# Nanobody variants against methylated-DNA--protein-cysteine methyltransferase

The target was methylated-DNA--protein-cysteine methyltransferase.

Target sequence: MKTAERVYRKLMEVPPGMVVSYGELARAAGLKNGQRAVGRIMSQNPYPVIVPCHRVVMSDGRLGGYGYGGATIKAGILESEGVRVEGGRIRDRSKMYRFPD

Starting nanobody, numbered sequentially rather than by an antibody scheme: EVQLVESGGGVVQPGGSLRLSCAASGFTFSSFIMYWYRQAAGIERELIASILFNGIKLYVDSVKGRFTISRDNSENTMYLQMNSLRAEDTGLYYCARPVLSREELLKGPDPKLLYWGQGTLVTVSS

Predicted starting complex, target first:
Amino acid sequence: MKTAERVYRKLMEVPPGMVVSYGELARAAGLKNGQRAVGRIMSQNPYPVIVPCHRVVMSDGRLGGYGYGGATIKAGILESEGVRVEGGRIRDRSKMYRFPD
Amino acid sequence: EVQLVESGGGVVQPGGSLRLSCAASGFTFSSFIMYWYRQAAGIERELIASILFNGIKLYVDSVKGRFTISRDNSENTMYLQMNSLRAEDTGLYYCARPVLSREELLKGPDPKLLYWGQGTLVTVSS
Repeated sequence: MKTAERVYRKLMEVPPGMVVSYGELARAAGLKNGQRAVGRIMSQNPYPVIVPCHRVVMSDGRLGGYGYGGATIKAGILESEGVRVEGGRIRDRSKMYRFPD
Repeated sequence: EVQLVESGGGVVQPGGSLRLSCAASGFTFSSFIMYWYRQAAGIERELIASILFNGIKLYVDSVKGRFTISRDNSENTMYLQMNSLRAEDTGLYYCARPVLSREELLKGPDPKLLYWGQGTLVTVSS
């Protein structure tokens, strides 16, 4: 299974209304120190929304980039899923998804 | 049977405009996010735009500001208005629909992600 496919499959476990950090997604996909690799894989995602790269954020809640219209569009999708975004950041820590071990 | 039929392609000069249509049948059109992809010769299909159930529109940087995606759920049709066309926009344009509904995707991934139309050819040449 290709690295990107492993990342996509893990990401698809994150439900609407939740977000996950680049680092946590890398960990769950088996990528040692793989935050940068996950970022690159997200920027290359040809299946936006059904592979929910808009749900991947920085560990401190900042949205980061989004290749399909930038952070404003990413925020709009997240808010339509029930995730409030204030000043480019998700402050509600309960929205941070963690994969089961 | 799910069917997606693209139309509206043709030959146009640089700077020109075309409007593509994707006629959909065999499913509840309004329940699905829809995509436009294109494929230049020798290159993999690339996503260019998508439109969500709630009307949010997604674009890649290379077409943002020049292309407009839209849908008419009463006509089961998606559109792509292409303005300021460039030679680099030449290719086959495909509409696509996810294989699974939104609810089914929440239950896990499916290896076959998209249904595709047959494509409509856009040629931008002087």

Every statement about binding, like every structure, came from prediction rather than measurement.

## Leu52Tyr and Tyr59Phe

Combining Leu52Tyr and Tyr59Phe in the nanobody's CDR2 made the modelled interaction much weaker than that of the starting design. Leu52 had rested against target Val49 and Ile77, while Tyr59 had only grazed the target loop from Gly67 to Gly69. The variant could not be placed reliably on the target. A tyrosine ring may have been too bulky for the leucine's place, but the two changes were not separated.

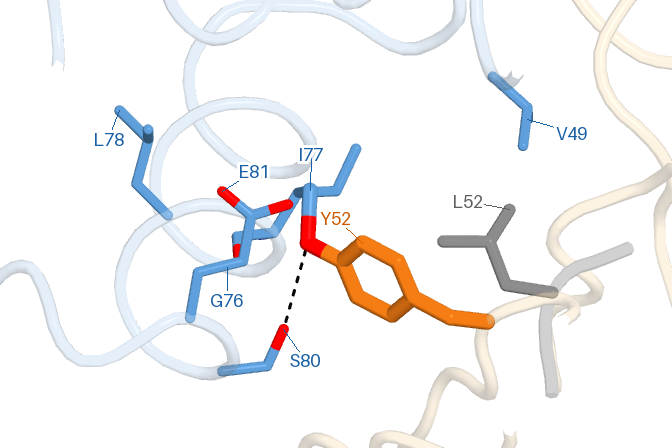
Leu52Tyr is shown with the old side chain in gray, the new one in orange and target residues, including Val49 and Ile77, in blue. The close-ups each come from a single predicted structure, whose polar contacts are dashed; the text goes by what most predictions agree on, which may be fewer bonds.

## Tyr35Ile and Leu58Met

With Tyr35Ile in CDR1 and Leu58Met in CDR2, the nanobody was far less likely to bind, by the model. Tyr35 had lain against target Pro48 and hydrogen-bonded to its backbone, and Leu58 had contacted target Pro48 and Tyr68. Isoleucine has no hydroxyl to supply that bond, a plausible cost, although no dependable structure emerged to show it.

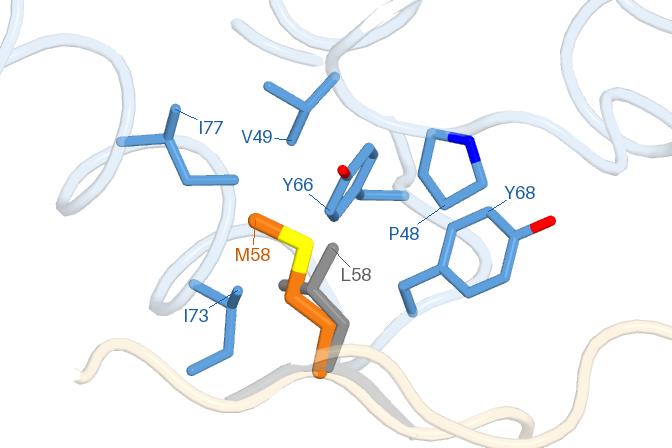
Leu58Met is shown near target Pro48, Tyr68 and Ile73, with the variant laid onto the earlier design's pose.

## Leu58Met

Leu58Met alone weakened the modelled interaction. Methionine kept the contacts with target Pro48 and Tyr68 and also reached Tyr66 and Ile73, so touching more of the target brought no advantage. Its flexible chain may have fitted less snugly than branched leucine. The loss was smaller than with Tyr35Ile included, suggesting that Tyr35Ile had done harm of its own.

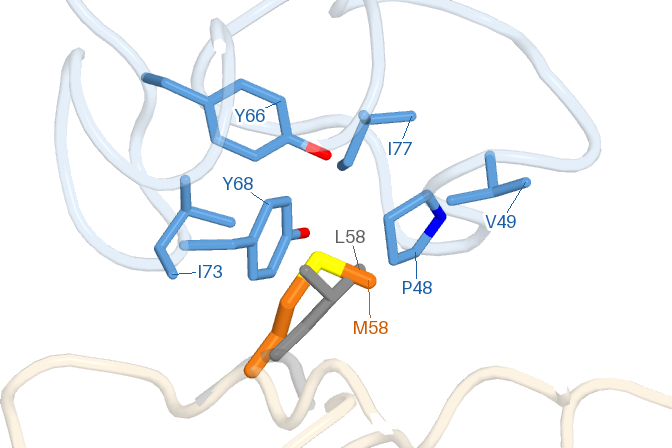
Leu58Met is shown among target Pro48, Tyr66, Tyr68 and Ile73.

## Tyr35Met and Leu114Val

The variant carrying Tyr35Met in CDR1 and Leu114Val in CDR3 was less likely to bind than the starting design, by the model. Its position on the target was uncertain. Methionine could not reproduce the hydroxyl's bond to the backbone of target Pro48, and valine shortened a side chain that had leaned on target Tyr47. Either change could have contributed.

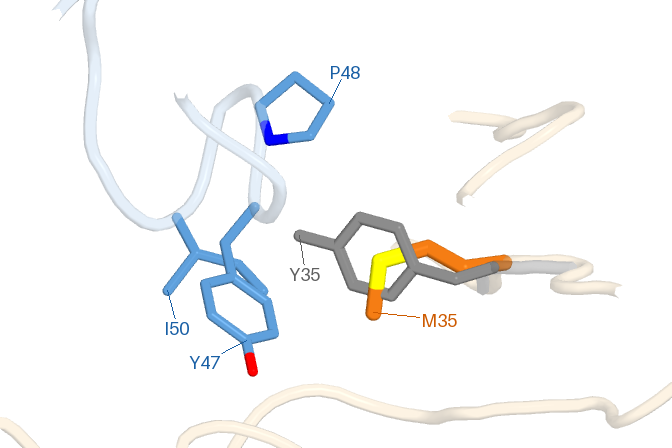
Tyr35Met is shown beside target Tyr47, Pro48 and Ile50.

## Tyr59Met and Asp110Leu

Combining Tyr59Met in CDR2 with Asp110Leu in CDR3 made the modelled interaction much stronger. Asp110 had made no lasting contact, whereas Leu110 settled against Glu5 and Tyr8 on a target helix. The backbone of nanobody Gly108 also gained a hydrogen bond to target Arg9, while position 59 stayed at the fringe of the interface.

Replacing a negative charge near a glutamate with a hydrophobic side chain plausibly let CDR3 approach the helix, though this variant alone could not apportion the credit. Both changes entered the running best.

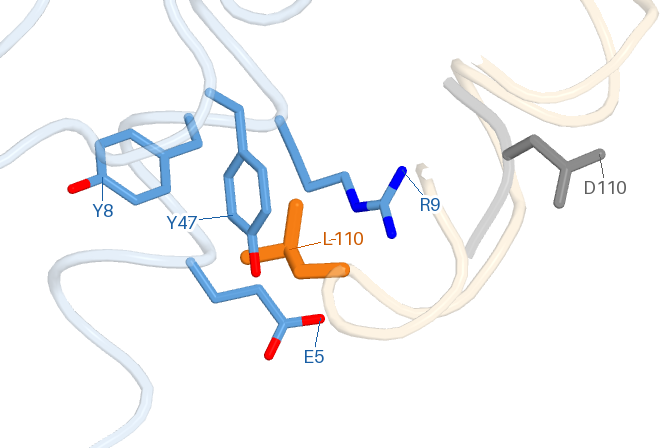
Asp110Leu is shown with target Glu5, Tyr8, Arg9 and Tyr47, with the old binder laid onto the new pose.

## Asn54Gln and Pro98Tyr

Asn54Gln in CDR2 and Pro98Tyr in CDR3 left the nanobody far less likely to bind than the running best, by the model. Asn54 had only brushed target Ser80, and Pro98 had sat against target Ile50. Exchanging a compact, rigid proline for a large aromatic residue may have disturbed CDR3, but the variant gave no trustworthy complex and neither change was tested alone.

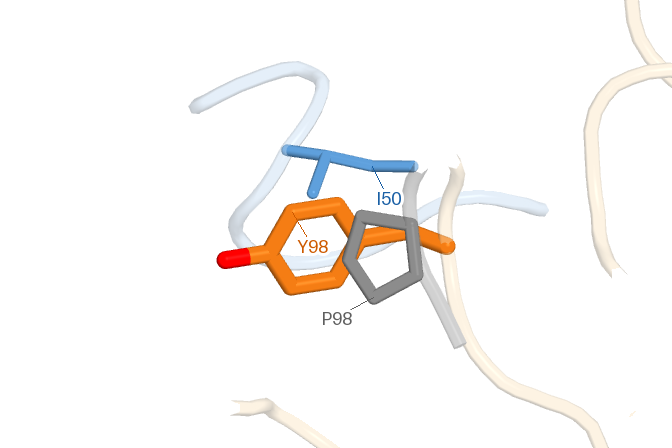
Pro98Tyr is shown next to target Ile50.

## Gly108Leu

The modelled interaction grew stronger with Gly108Leu in CDR3, and this variant became the running best. Position 108 kept its backbone hydrogen bond to target Arg9, and the new side chain added no contact of its own. Elsewhere, nanobody Leu113 came to rest on target Met12. Leucine allows fewer backbone conformations than glycine, so it may have steadied the loop in a shape suited to the helix.

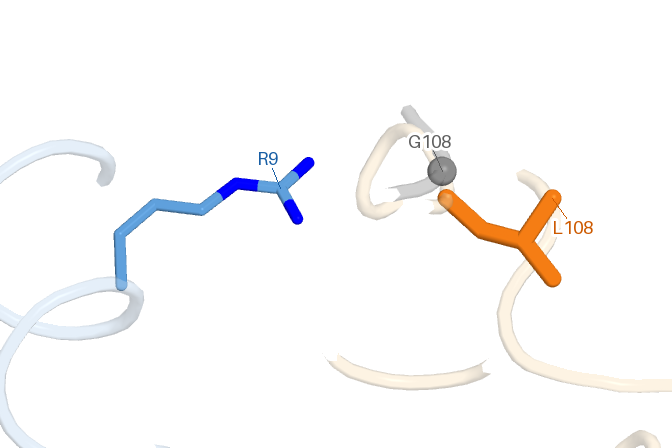
Gly108Leu is shown next to target Arg9.

## Leu58Ile and Leu110Ile

Together, Leu58Ile in CDR2 and Leu110Ile in CDR3 weakened the modelled interaction. Ile58 still met target Pro48 and Tyr68, and Ile110 added target Arg9 and Tyr47 to the existing contacts with Glu5 and Tyr8. Nanobody Leu113, however, lost its hold on Tyr47. Isoleucine branches closer to the backbone than leucine, which could have altered the fit at either site.

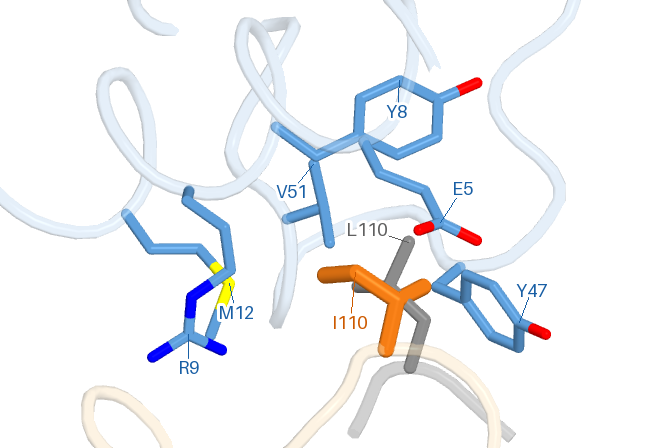
Leu110Ile is shown among target Glu5, Tyr8, Arg9 and Tyr47.

## Met59Tyr

Met59Tyr, which restored the starting residue in CDR2, left the modelled interaction about the same and was not adopted here. Both side chains merely skimmed the target near Gly67 and Tyr68. Nanobody Leu113 lost contact with target Tyr47 at no evident cost. The indifference of position 59 pointed to Asp110Leu as the source of the earlier large gain.

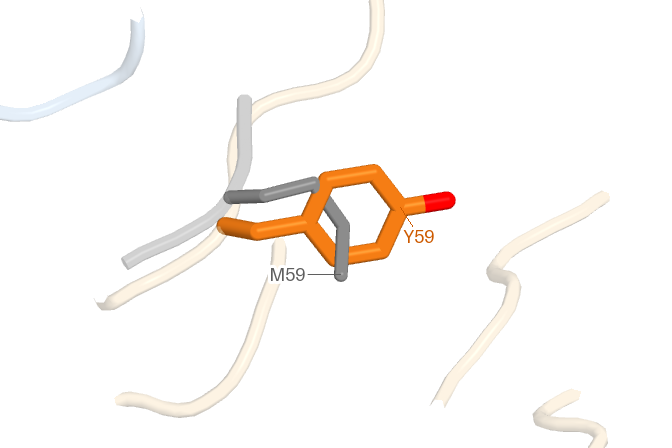
Met59Tyr is shown with no target residue close enough to be drawn.

## Ile56Trp

By the model, Ile56Trp in CDR2 made binding far less likely. Tryptophan contacted the same target helix residues as isoleucine, Gly76 and Ile77, while nanobody Leu113 parted from target Tyr47. That contact had also disappeared harmlessly with Met59Tyr, so the contacts did not explain the size of the drop. The large indole may have been hard to accommodate against the helix.

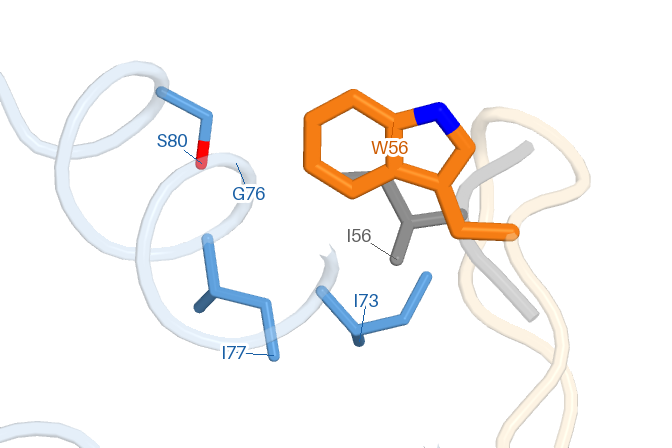
Ile56Trp is shown with target Ile73, Gly76, Ile77 and Ser80.

## Leu58Ile

On its own, Leu58Ile gave a weaker modelled interaction than the running best. Target Pro48 and Tyr68 remained its partners, so the contacts offered no explanation. Because the two side chains are isomers, shape was a likelier cause than size or hydrophobicity. This change could have accounted for the loss seen when it was paired with Leu110Ile, whose own effect remained unresolved.

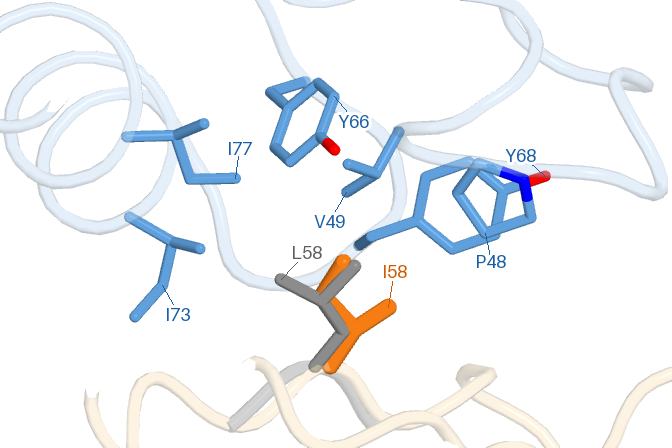
Leu58Ile is shown among target Pro48, Val49, Tyr68 and Ile73.

## Lys107Arg

With Lys107Arg in CDR3, the nanobody was about as likely to bind as before, by the model, and the running best was retained. Both positively charged residues made only glancing contact with target Arg9, as suited a conservative exchange at the rim. Nanobody Leu113 again slipped off target Tyr47 without a clear penalty.

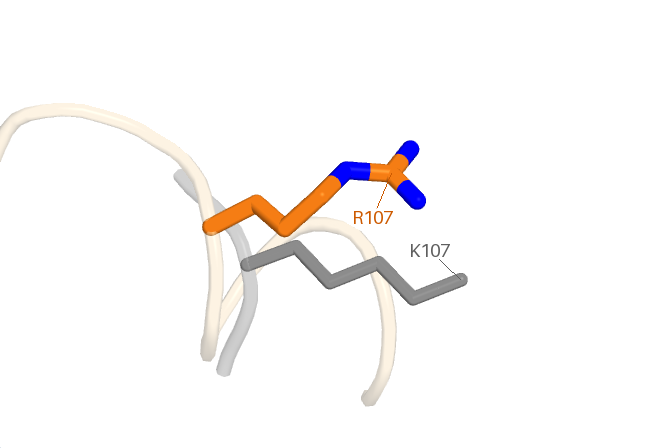
Lys107Arg is shown with no target residue near enough to appear.

## Leu58Phe

Leu58Phe made the modelled interaction much weaker. The ring still lay against target Pro48 and Tyr68, and nanobody Ile56 gained contact with target Ile73. However, framework Val60 lost target Tyr68, and CDR3 Leu113 lost target Tyr47. These shifts suggested that the wider, rigid side chain had disturbed the packing around a site suited to leucine.

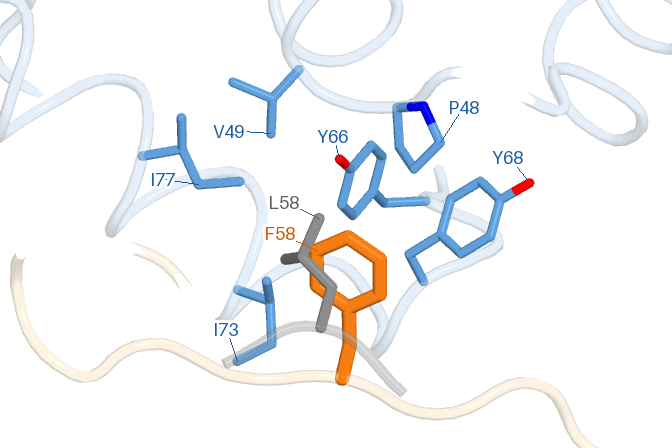
Leu58Phe is shown among target Pro48, Tyr66, Tyr68 and Ile73.

## Leu108Ile

The modelled interaction was essentially unchanged by Leu108Ile, which was not carried forward. The backbone hydrogen bond to target Arg9 persisted, consistent with a role that either side chain could support. Elsewhere in CDR3, Arg102 reached target Pro16 and the Leu110 backbone bonded to target Tyr47, while Leu113 left target Met12 and Leu114 left target Ile50. These gains and losses may have offset one another.

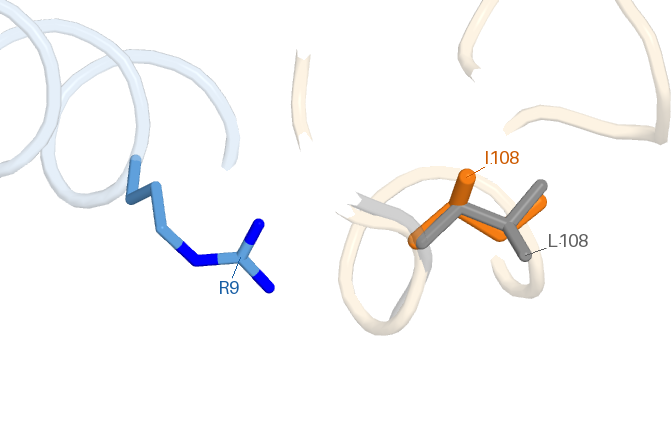
Leu108Ile is shown beside target Arg9.

## Met59Tyr and Leu100Gly

Met59Tyr in CDR2 and Leu100Gly in CDR3 made the nanobody more likely to bind, by the model, and both passed into the running best. Met59Tyr alone had been neutral in the same background, which implicated Leu100Gly.

The contacts at the changed sites did not explain the gain. Neither residue at position 100 engaged the target steadily, and Tyr59 stayed peripheral; nanobody Leu114 even lost contact with target Ile50. Glycine may have allowed CDR3 a more favorable bend.

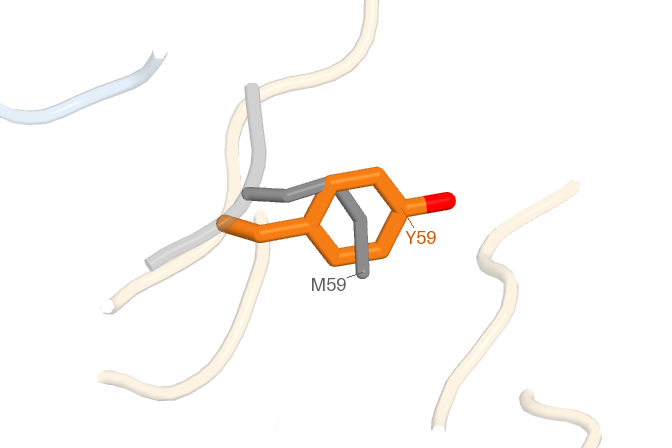
Met59Tyr is shown without target residues, none being close enough to draw.

## Arg102Ser and Leu114Val

Pairing Arg102Ser with Leu114Val, both in CDR3, weakened the modelled interaction. In the running best, Arg102 had hydrogen-bonded to the backbone of target Met12 and Glu13 and lain against Pro15, despite the nearby positive charge of target Arg55. The much shorter serine made no stable contact. Val114 still met target Tyr47, but nanobody Leu110 lost target Arg9. Loss of the arginine's bonds was the most visible explanation, although Leu114Val could not be excluded.

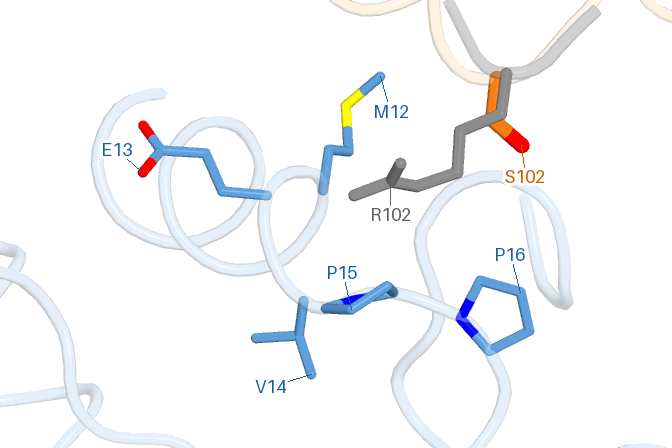
Arg102Ser is shown alongside target Met12, Glu13, Val14, Pro15 and Pro16.

## Leu58Asp and Leu108Ile

Binding became far less likely, by the model, with Leu58Asp in CDR2 and Leu108Ile in CDR3. Asp58 kept contact with target Tyr68 and hydrogen-bonded to the backbone of target Gly69, but no longer touched target Pro48. Nanobody Lys64 gained a bond to the Tyr68 backbone, and Ile108 preserved the backbone bond to target Arg9.

Since Leu108Ile had been neutral in an earlier background, Leu58Asp was the probable cause. The new hydrogen bonds apparently did not repay the cost of placing a charge against a hydrophobic patch.

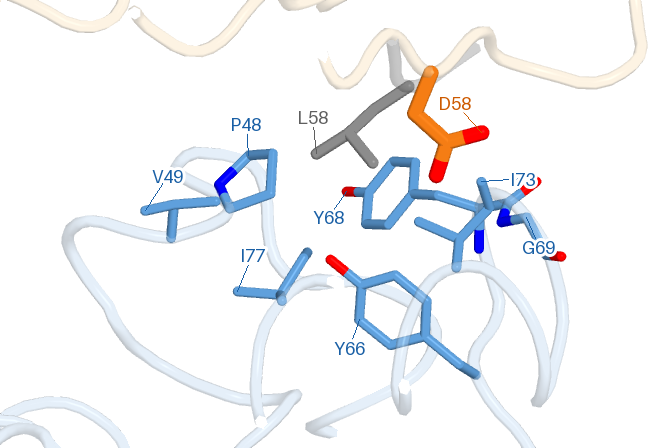
Leu58Asp is shown among target Pro48, Tyr68, Gly69 and Ile73.

## The overall best: Leu100Gly, Gly108Leu and Asp110Leu

The best design carried Leu100Gly, Gly108Leu and Asp110Leu, all in CDR3, with position 59 back at tyrosine. Its modelled interaction was much stronger than that of the starting design, and its interface was predicted with confidence.

Final sequence: EVQLVESGGGVVQPGGSLRLSCAASGFTFSSFIMYWYRQAAGIERELIASILFNGIKLYVDSVKGRFTISRDNSENTMYLQMNSLRAEDTGLYYCARPVGSREELLKLPLPKLLYWGQGTLVTVSS

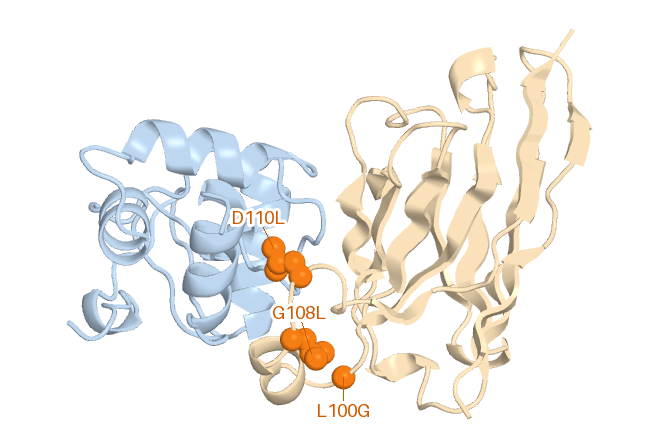
The whole final complex is shown with the target in pale blue, the binder in pale orange and the side chains that differ from the start as orange spheres.

## What the predictions favored against this target

The predictions favored a largely hydrophobic surface around the target loop from Pro46 to Ile50 and the neighboring Tyr68 and Ile77. Nanobody Ile33, Leu47, Leu52, Ile56, Leu58, Val60, Pro98, Leu105, Leu113 and Leu114 supplied it, while Tyr35 and Tyr37 hydrogen-bonded to the loop's backbone. Position 58 was selective, preferring leucine to methionine, isoleucine, phenylalanine and, apparently, aspartate.

They also favored CDR3 lying along the target helix from Glu5 to Glu13. On the nanobody, this meant hydrophobic leucine rather than aspartate at 110, leucine or isoleucine rather than glycine at 108, glycine at 100, and probably a long hydrogen-bond donor such as arginine at 102. The backbones of Leu106 and Leu108 bonded to target Arg9. Nanobody positions 59 and 107 tolerated the exchanges tested singly.

The clearest changes to avoid were large aromatic side chains at nanobody positions 56 and 58. Paired changes also cautioned against tyrosine at 52 or 98, a negative charge at 58 and removal of Tyr35. Additional contacts often failed to strengthen the modelled interaction, and a close match in shape appeared to matter more.